User: An exposed valine on one strand of my target, a PepSY domain-containing protein from Dysgonomonas, sits against all three CDR loops of a nanobody. Here are the sequences.

Target: MNKLHISFISMLMTLLLFSCKELTTEGLRQHIKEEITTEVAQINGVKVIDFQMVHEQGNYYNGTLTTKENGEVFVYDVIVTYDGSNYKWEIITE

Starting nanobody: QVQLQESGGGLVQAGGSLRLSCAASGITGVDYLMAWYRQTPGKQRERIAIIVSEDDIKYVDSVKGRFTISRDDAKNTMYLQMNSLIPEDTAVYYCNLIVLADDDDGTFWGRGTQVTVSS

This is the structural model for those sequences.
Amino acid sequence: MNKLHISFISMLMTLLLFSCKELTTEGLRQHIKEEITTEVAQINGVKVIDFQMVHEQGNYYNGTLTTKENGEVFVYDVIVTYDGSNYKWEIITE
Amino acid sequence: QVQLQESGGGLVQAGGSLRLSCAASGITGVDYLMAWYRQTPGKQRERIAIIVSEDDIKYVDSVKGRFTISRDDAKNTMYLQMNSLIPEDTAVYYCNLIVLADDDDGTFWGRGTQVTVSS
């Protein structure tokens, strides 16, 4: 299998239960890495190796996800939006 | 431990070429990926090229066709051939190494090398 079979996952998350503070880019990256890792753990033989993210413009961020899938390494683009309260990510599979 | 040393940066006129190198040391017996990032003032680093395998190389659109990433595994060295340079390519270029070990030994960055393209 040459491509990761990741279901398209959109997550809406509010931070009001834990903090009124907006996430920094690094804080957002860590949250998204944890969520992707949790979702990927449901797929046999798939592991997250690395997740990097940069703020592009406005609410948009671009991510780079590195995985190991049955011993083979893949790199994906990830589209991220964050409006200061809610964030959403999508792994781009081609 | 893991150390990355970039070289090959400098000042070049538009339309010119440069070849960047990144030598990795302190990495023996583990698999890893290497990538090039660049950073312009006031922005965060962006990935411009990553070599996953000889058949799986990714470039950002702004450099595709002009830059070529390659890797010499015997020397643990990655290269970035930069052709048809434009002033917008002016940035600090960083080498990035991602360890592929099961115990996640982390991600490493070089100190960067300045590339300046004058018009």
């Amino acid at each position: 299998m040459n491509k990761l079979h990741i279901s398209f996952i959109s997550m809406l998350m509010t931070l009001l239960l834990f903090s009124c503070k907006e996430l920094t880019t690094e804080g957002l990256r860590q949250h998204i890495k944890e969520e992707i890792t949790t979702e990927v753990a449901q797929i046999n033989g798939v592991k997250v190796i690395d997740f990097q993210m940069v703020h592009e413009q406005g609410n948009y961020y671009n991510g780079t996800l590195t995985t190991k899938e049955n011993g083979e390494v893949f790199v994906y683009d990830v589209i991220v939006t964050y409006d200061g309260s809610n964030y959403k990510w999508e792994i781009i599979t081609e | 431990q893991v150390q990355l040393q970039e070289s090959g940066g400098g000042l070049v006129q538009a339309g010119g070429s440069l070849r960047l190198s990144c030598a990795a040391s302190g990495i023996t017996g583990v698999d890893y990926l290497m990538a090039w990032y660049r950073q312009t003032p006031g922005k965060q680093r962006e990935r411009i090229a990553i070599i996953v395998s000889e058949d799986d190389i990714k470039y950002v659109d702004s450099v595709k066709g002009r830059f070529t990433i390659s890797r010499d595994d015997a020397k643990n060295t990655m290269y970035l051939q930069m052709n048809s340079l434009i002033p917008e390519d002016t940035a600090v270029y960083y080498c990035n190494l991602i360890v592929l070990a099961d115990d996640d030994d982390g991600t490493f960055w070089g100190r960067g090398t300045q590339v300046t393209v004058s018009s």

Model: That valine is the target's V73, which forms a greasy patch with V75, flanked by charged side chains. Numbering runs sequentially along each chain, with no antibody scheme. The structures and binding effects here are computed, not measured, and may be mistaken.

User: The first round is V99W/T107H, in the nanobody's CDR3. V99 grazes target I49, and T107 hydrogen-bonds to target D50. Does this variant bind more tightly or more loosely than the start?

Model: More loosely, by prediction, with no reliable binding pose. Both mutations add rings, which may crowd the surface, so the start remains the running best.

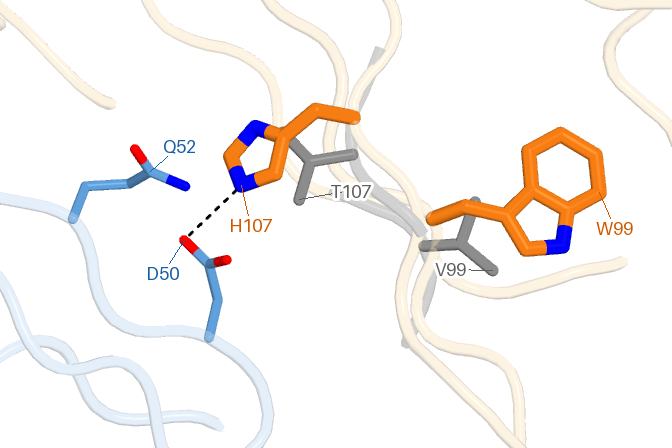
V99W/T107H near target D50 and Q52, with old side chains gray, new ones orange and target residues blue. In every panel, a dashed line is a polar contact in that particular model; the text counts only contacts that most of the models share.

User: L33 in CDR1 touches target V73, I98 in CDR3 rests on target D50, and D102 in CDR3 makes a backbone hydrogen bond with target K47. Gain, loss or no change from L33H/I98L/D102A?

Model: A predicted loss, with no dependable placement. Histidine may be too polar for the valine patch, though any of the three could be responsible.

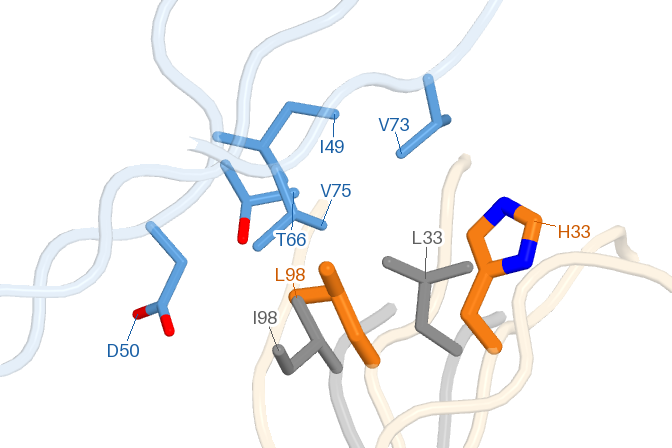
L33H and I98L with target I49, D50, T66, V73 and V75.

User: Predict the consequence of L33G/T107V for engagement, given that L33 meets target V73 and T107 bonds to target D50.

Model: Probably weaker engagement, and the pose is uncertain. Glycine strips away a greasy side chain, while valine lacks threonine's hydrogen-bonding hydroxyl; either could matter.

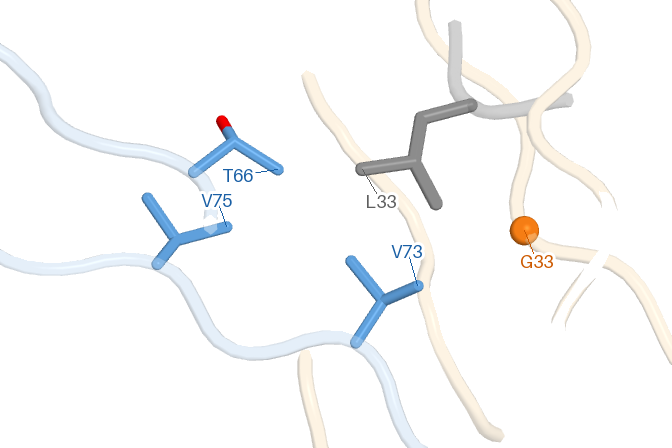
L33G beside target T66, V73 and V75.

User: K58 in CDR2 lies against target V75. In CDR3, L100 touches target V73 and bonds through its backbone to target K68, while D104 has no steady partner. Does K58R/L100Q/D104N improve affinity?

Model: No, predicted affinity is poorer, with no settled pose. One possible cost is putting a polar glutamine against target V73.

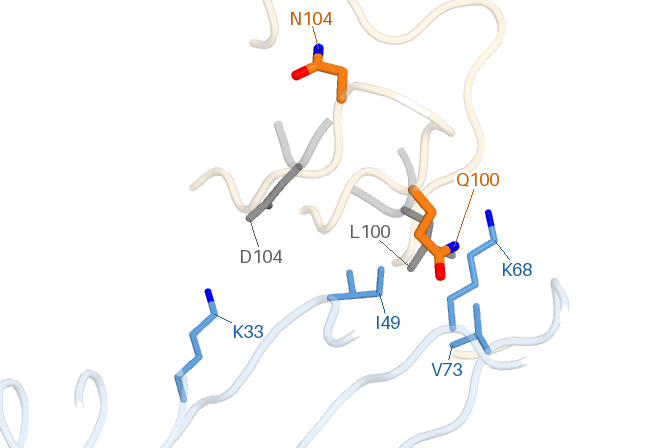
L100Q and D104N with target K33, I49, K68 and V73.

User: Describe how K58V/D102Q binds compared with the running best. K58 contacts target V75, and D102 bonds to target K47.

Model: It is predicted to bind more weakly, without a clear docking position. Glutamine removes a negative charge near the target's lysines, and valine may lack the reach of K58.

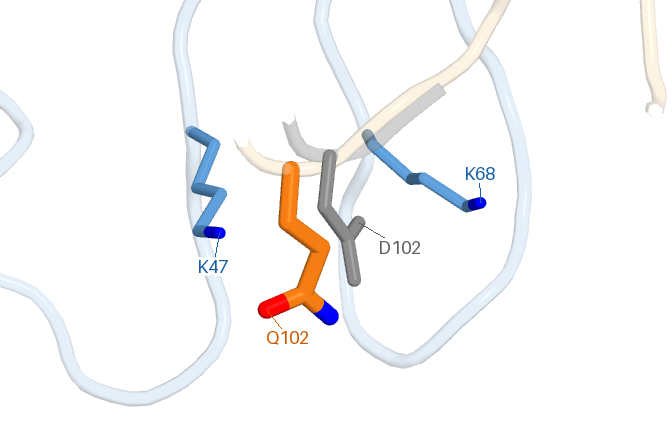
D102Q near target K47 and K68.

User: D103 in CDR3 has no regular contact, and T107 bonds to target D50. Would D103Y/T107F hurt how the binder sticks?

Model: Yes, it's predicted to hurt, and no trustworthy pose emerges. As with histidine, a ring at binder position 107 may fit badly, though D103Y could also contribute.

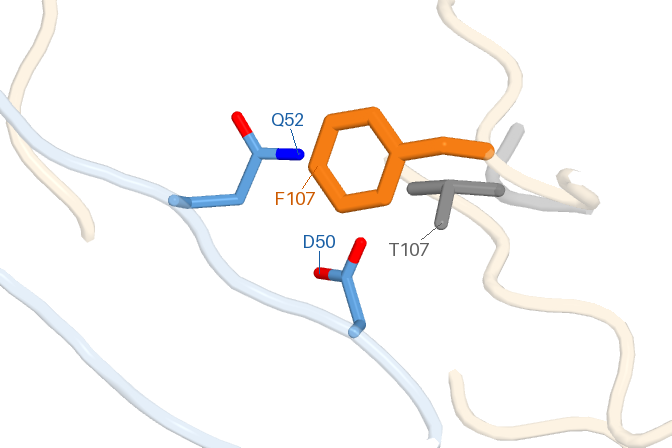
T107F beside target D50 and Q52.

User: I50 in CDR2 rests on target V75, while D103 lacks a partner. Is I50F/D103Q tighter or looser than the running best?

Model: Looser, the prediction says, with the placement unresolved. Phenylalanine is greasy too, but its rigid ring may not fit where isoleucine does.

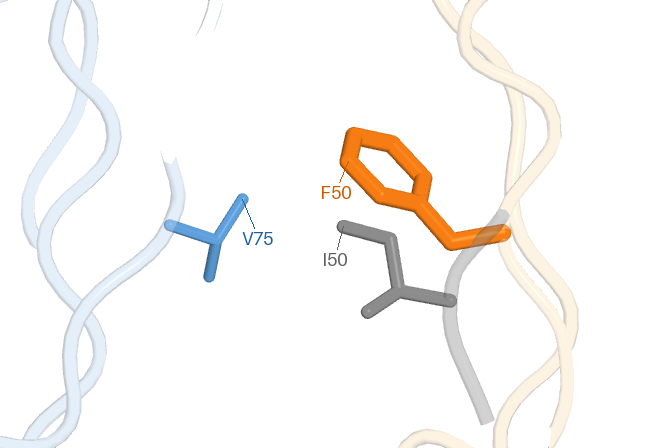
I50F next to target V75.

User: K58 touches target V75, and L100 meets target K68 and V73. Gain, loss or no change from K58I/L100F?

Model: A computed loss, again without a credible pose. Extra hydrophobicity is apparently not enough, and shape may matter more. None of these variants is carried forward.

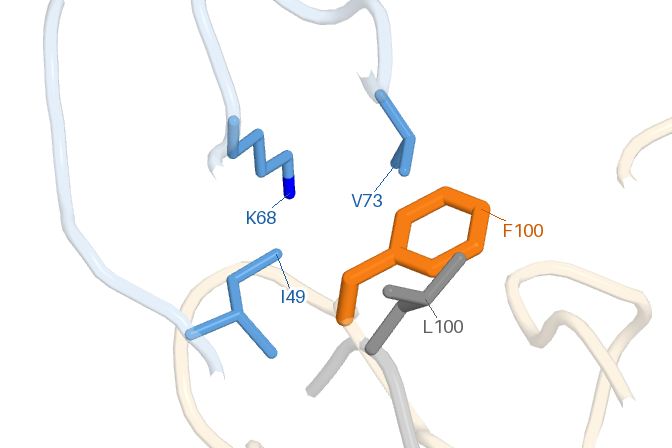
L100F among target I49, K68 and V73.

User: S53 in CDR2 makes no steady contact, and T107 hydrogen-bonds to target D50. Predict the consequence of S53T/T107P.

Model: Probably stronger engagement, making this the running best. T53 still has no partner, while P107 gives up the hydrogen bond and settles against target Q52. Elsewhere, binder N96 hydrogen-bonds to target Q52, framework Q44 meets target H55, and binder D102 forms a salt bridge with target K47. Proline may stiffen CDR3 in a useful shape, although it is not tested alone.

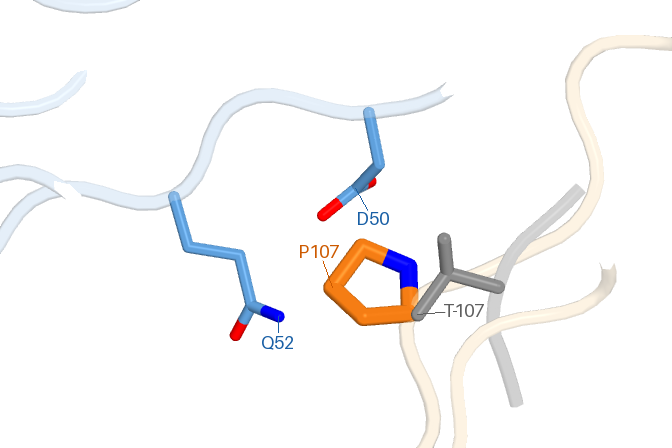
T107P with target D50 and Q52.

User: L33 touches target V73, V52 in CDR2 spans target V73 and V75, and L100 meets target K68 and V73. Does L33V/V52W/L100A give better affinity than the running best?

Model: No, predicted affinity is far poorer, and the pose becomes unreliable. Reshaping three side chains around the same valine may spoil their joint fit. The variant is dropped.

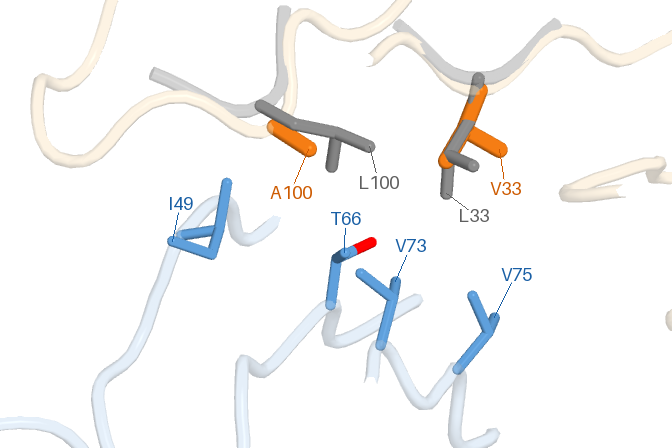
L33V and L100A laid onto the earlier design's pose, with target I49, T66, V73 and V75.

User: Describe how L100F/D102P binds. L100 contacts target K68 and V73, and D102 pairs with target K47.

Model: Far more weakly, by prediction, with no convincing pose, so it is set aside. Proline cannot keep the salt bridge and may bend the loop, while phenylalanine may crowd its backbone.

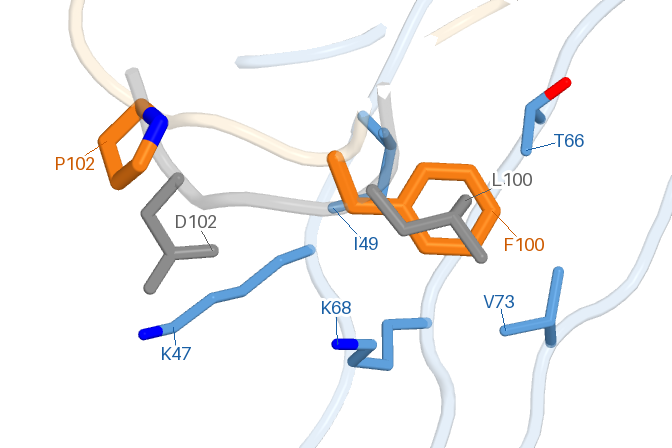
L100F/D102P laid onto the earlier design's pose, with target K47, I49, T66, K68 and V73.

User: V52 covers target V73 and V75, and I98 rests on target D50. Would V52W/I98V hurt binding?

Model: No, it should help, and it becomes the running best. W52 touches both valines and hydrogen-bonds to the backbone of target V73, plausibly through its indole NH. V98 stays on target D50, and binder L33 shifts from target V73 to T66. Tryptophan seems to suit a greasy patch with exposed backbone, but its earlier loss suggests that the accompanying residues matter.

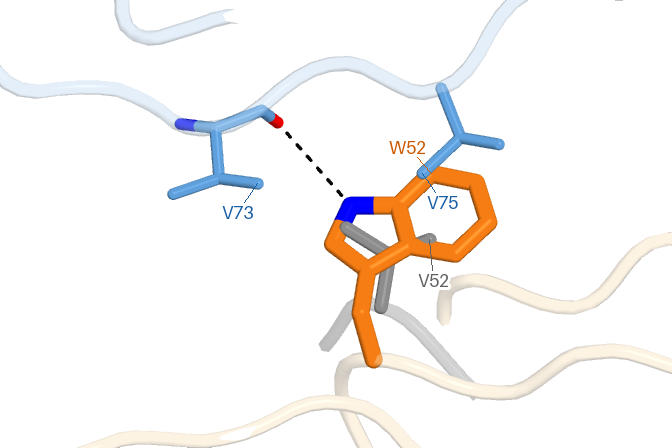
V52W over target V73 and V75.

User: In CDR3, N96 bonds to target Q52 and D102 pairs with target K47. Does N96E/D102Y bind more tightly or more loosely?

Model: Much more loosely in the prediction, with no firm pose, so it is not kept. Tyrosine cannot make the salt bridge, and glutamate's length and charge may disturb the bond to target Q52.

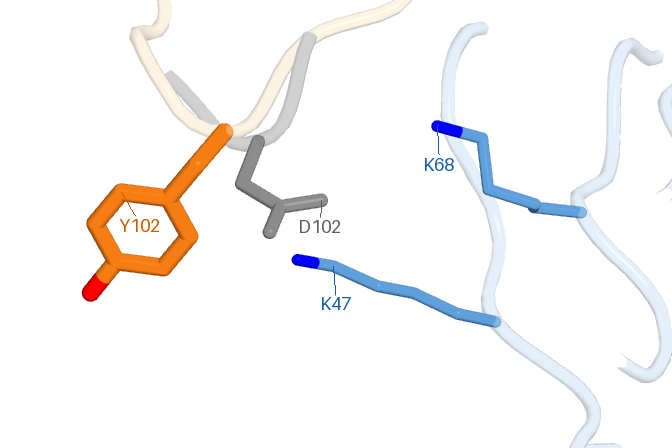
D102Y laid onto the earlier design's pose, near target K47 and K68.

User: L100 meets target K68 and V73, and P107 lies on target Q52. Gain, loss or no change from L100A/P107T?

Model: A large predicted loss, with the placement in doubt, so the running best stands. Restoring threonine may undo the loop shape that proline supports, though alanine's share cannot be separated here.

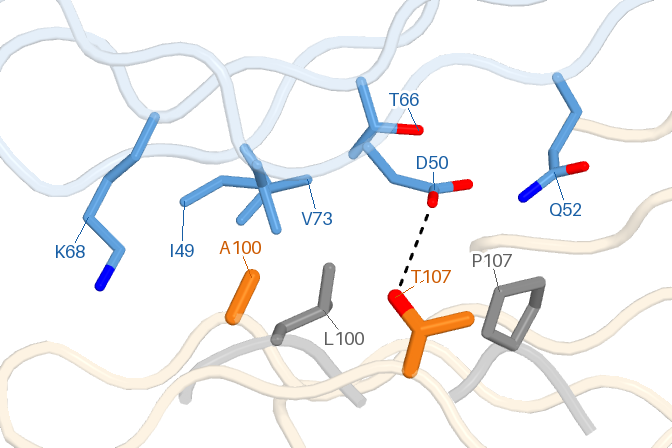
L100A/P107T with target I49, D50, Q52, T66, K68 and V73.

User: D31 in CDR1 has no steady partner, L33 touches target T66, and L100 meets target K68 and V73. Predict the consequence of D31E/L33V/L100A.

Model: Probably stronger engagement, and this is the new running best. E31 forms a salt bridge with target K68, presumably thanks to its extra carbon. V33 touches target V75, which binder K58 leaves, and A100 keeps both of leucine's contacts. V33, W52 and A100 fared badly together before, so E31 or V98 may be what makes them workable.

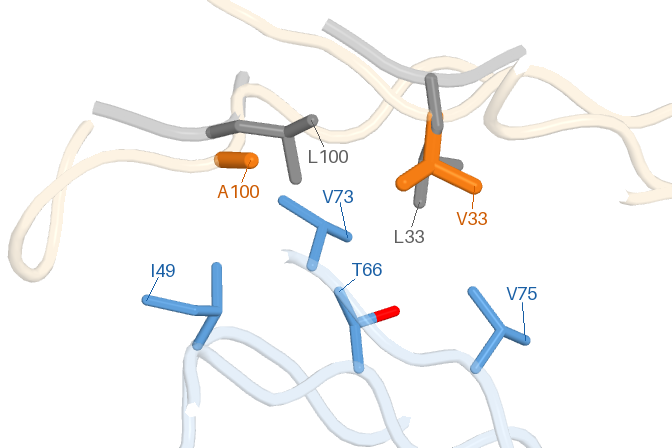
L33V and L100A with target I49, T66, V73 and V75.

User: E31 pairs with target K68, and V33 sits on target V75. Does E31Q/V33Y give better affinity?

Model: No, computed affinity is far poorer, no pose holds up, and the variant is discarded. Glutamine lacks the charge for the salt bridge, and tyrosine may be too bulky for the spot valine fills.

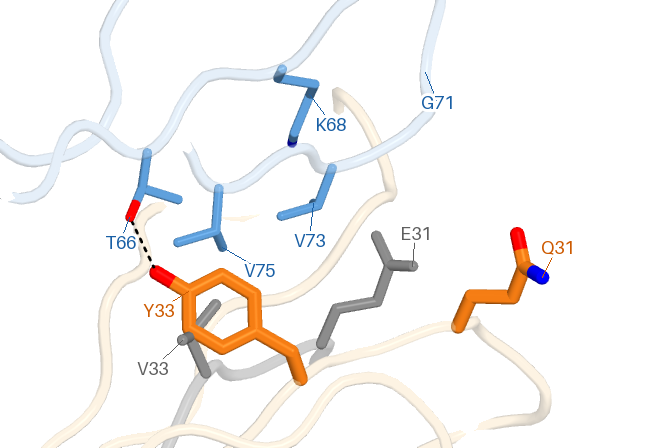
E31Q/V33Y with target T66, K68, G71, V73 and V75.

User: Neither E54 nor D56 in CDR2 has a steady target contact. Describe how E54P/D56N binds compared with the running best.

Model: It is predicted to bind more tightly and is carried forward. Neither new residue gains a lasting partner, although binder E31 now also touches target V73. The contacts explain little, so a stiffer or less acidic CDR2 is only a guess.

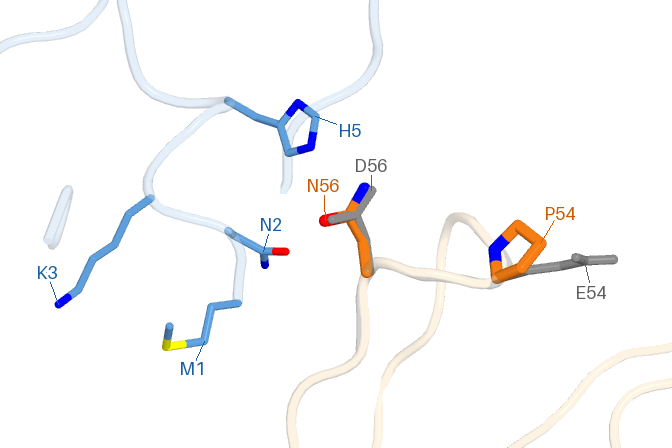
E54P/D56N with target M1, N2, K3 and H5.

User: V30 in CDR1 and D104 in CDR3 also lack steady partners. Would V30L/D104Y hurt binding?

Model: No, it's expected to help, and both mutations are kept. Neither makes a steady contact, and a salt bridge between binder K58 and target D77 is lost, so the contacts do not explain the gain.

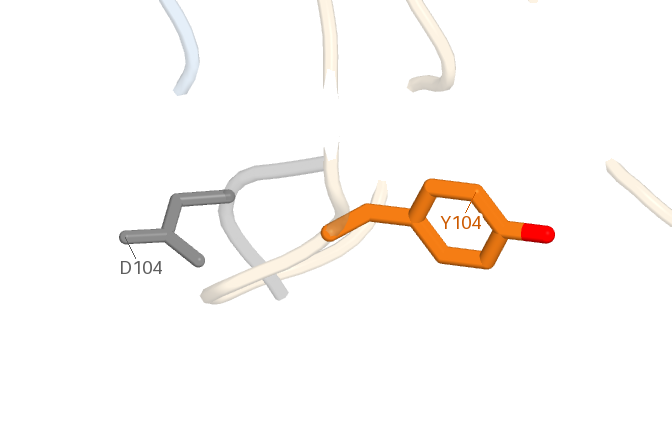
V30L/D104Y at binder position 104, with no target residue close enough to draw.

User: Which design is best overall?

Model: The last one, predicted to bind far better than the start, with a confidently modelled interface. It carries V30L/D31E/L33V/V52W/S53T/E54P/D56N/I98V/L100A/D104Y/T107P.

Final nanobody: QVQLQESGGGLVQAGGSLRLSCAASGITGLEYVMAWYRQTPGKQRERIAIIWTPDNIKYVDSVKGRFTISRDDAKNTMYLQMNSLIPEDTAVYYCNLVVAADDYDGPFWGRGTQVTVSS

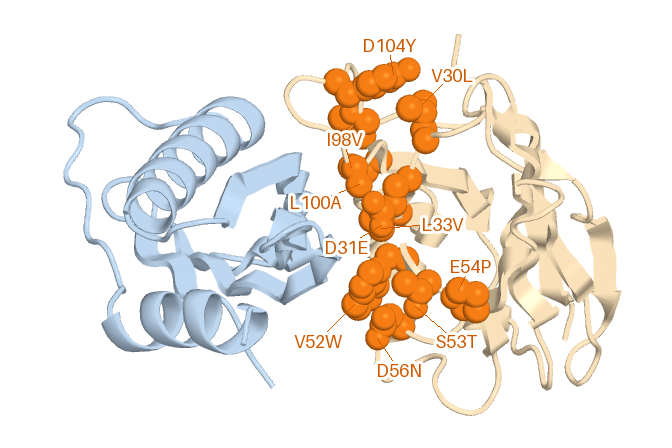
The whole final complex, with the target pale blue, the binder pale orange and side chains that differ from the start as orange spheres.

User: What does this target want from a binder?

Model: The predictions favor hydrophobic cover for target V73 and V75, supplied by binder V33, I50 and W52, with the tryptophan also bonding to the target backbone. Around that patch they favor complementary charges: binder E31 for target K68, binder D102 for target K47, and framework R47 for target D77. That arginine also hydrogen-bonds to target T64, while framework Q44 rests on target H55.

In CDR3 they favor compact residues, with V98 on target D50, A100 offering its backbone to target K68, and P107 against target Q52 alongside the hydrogen-bonding amide of N96.

They disfavor variants that put aromatic rings at binder positions 33, 50, 100 or 107, or remove the negative charge at 31 or 102. Every round changes several residues together, so these preferences are inferences, and a mutation can fare differently as its neighbors change.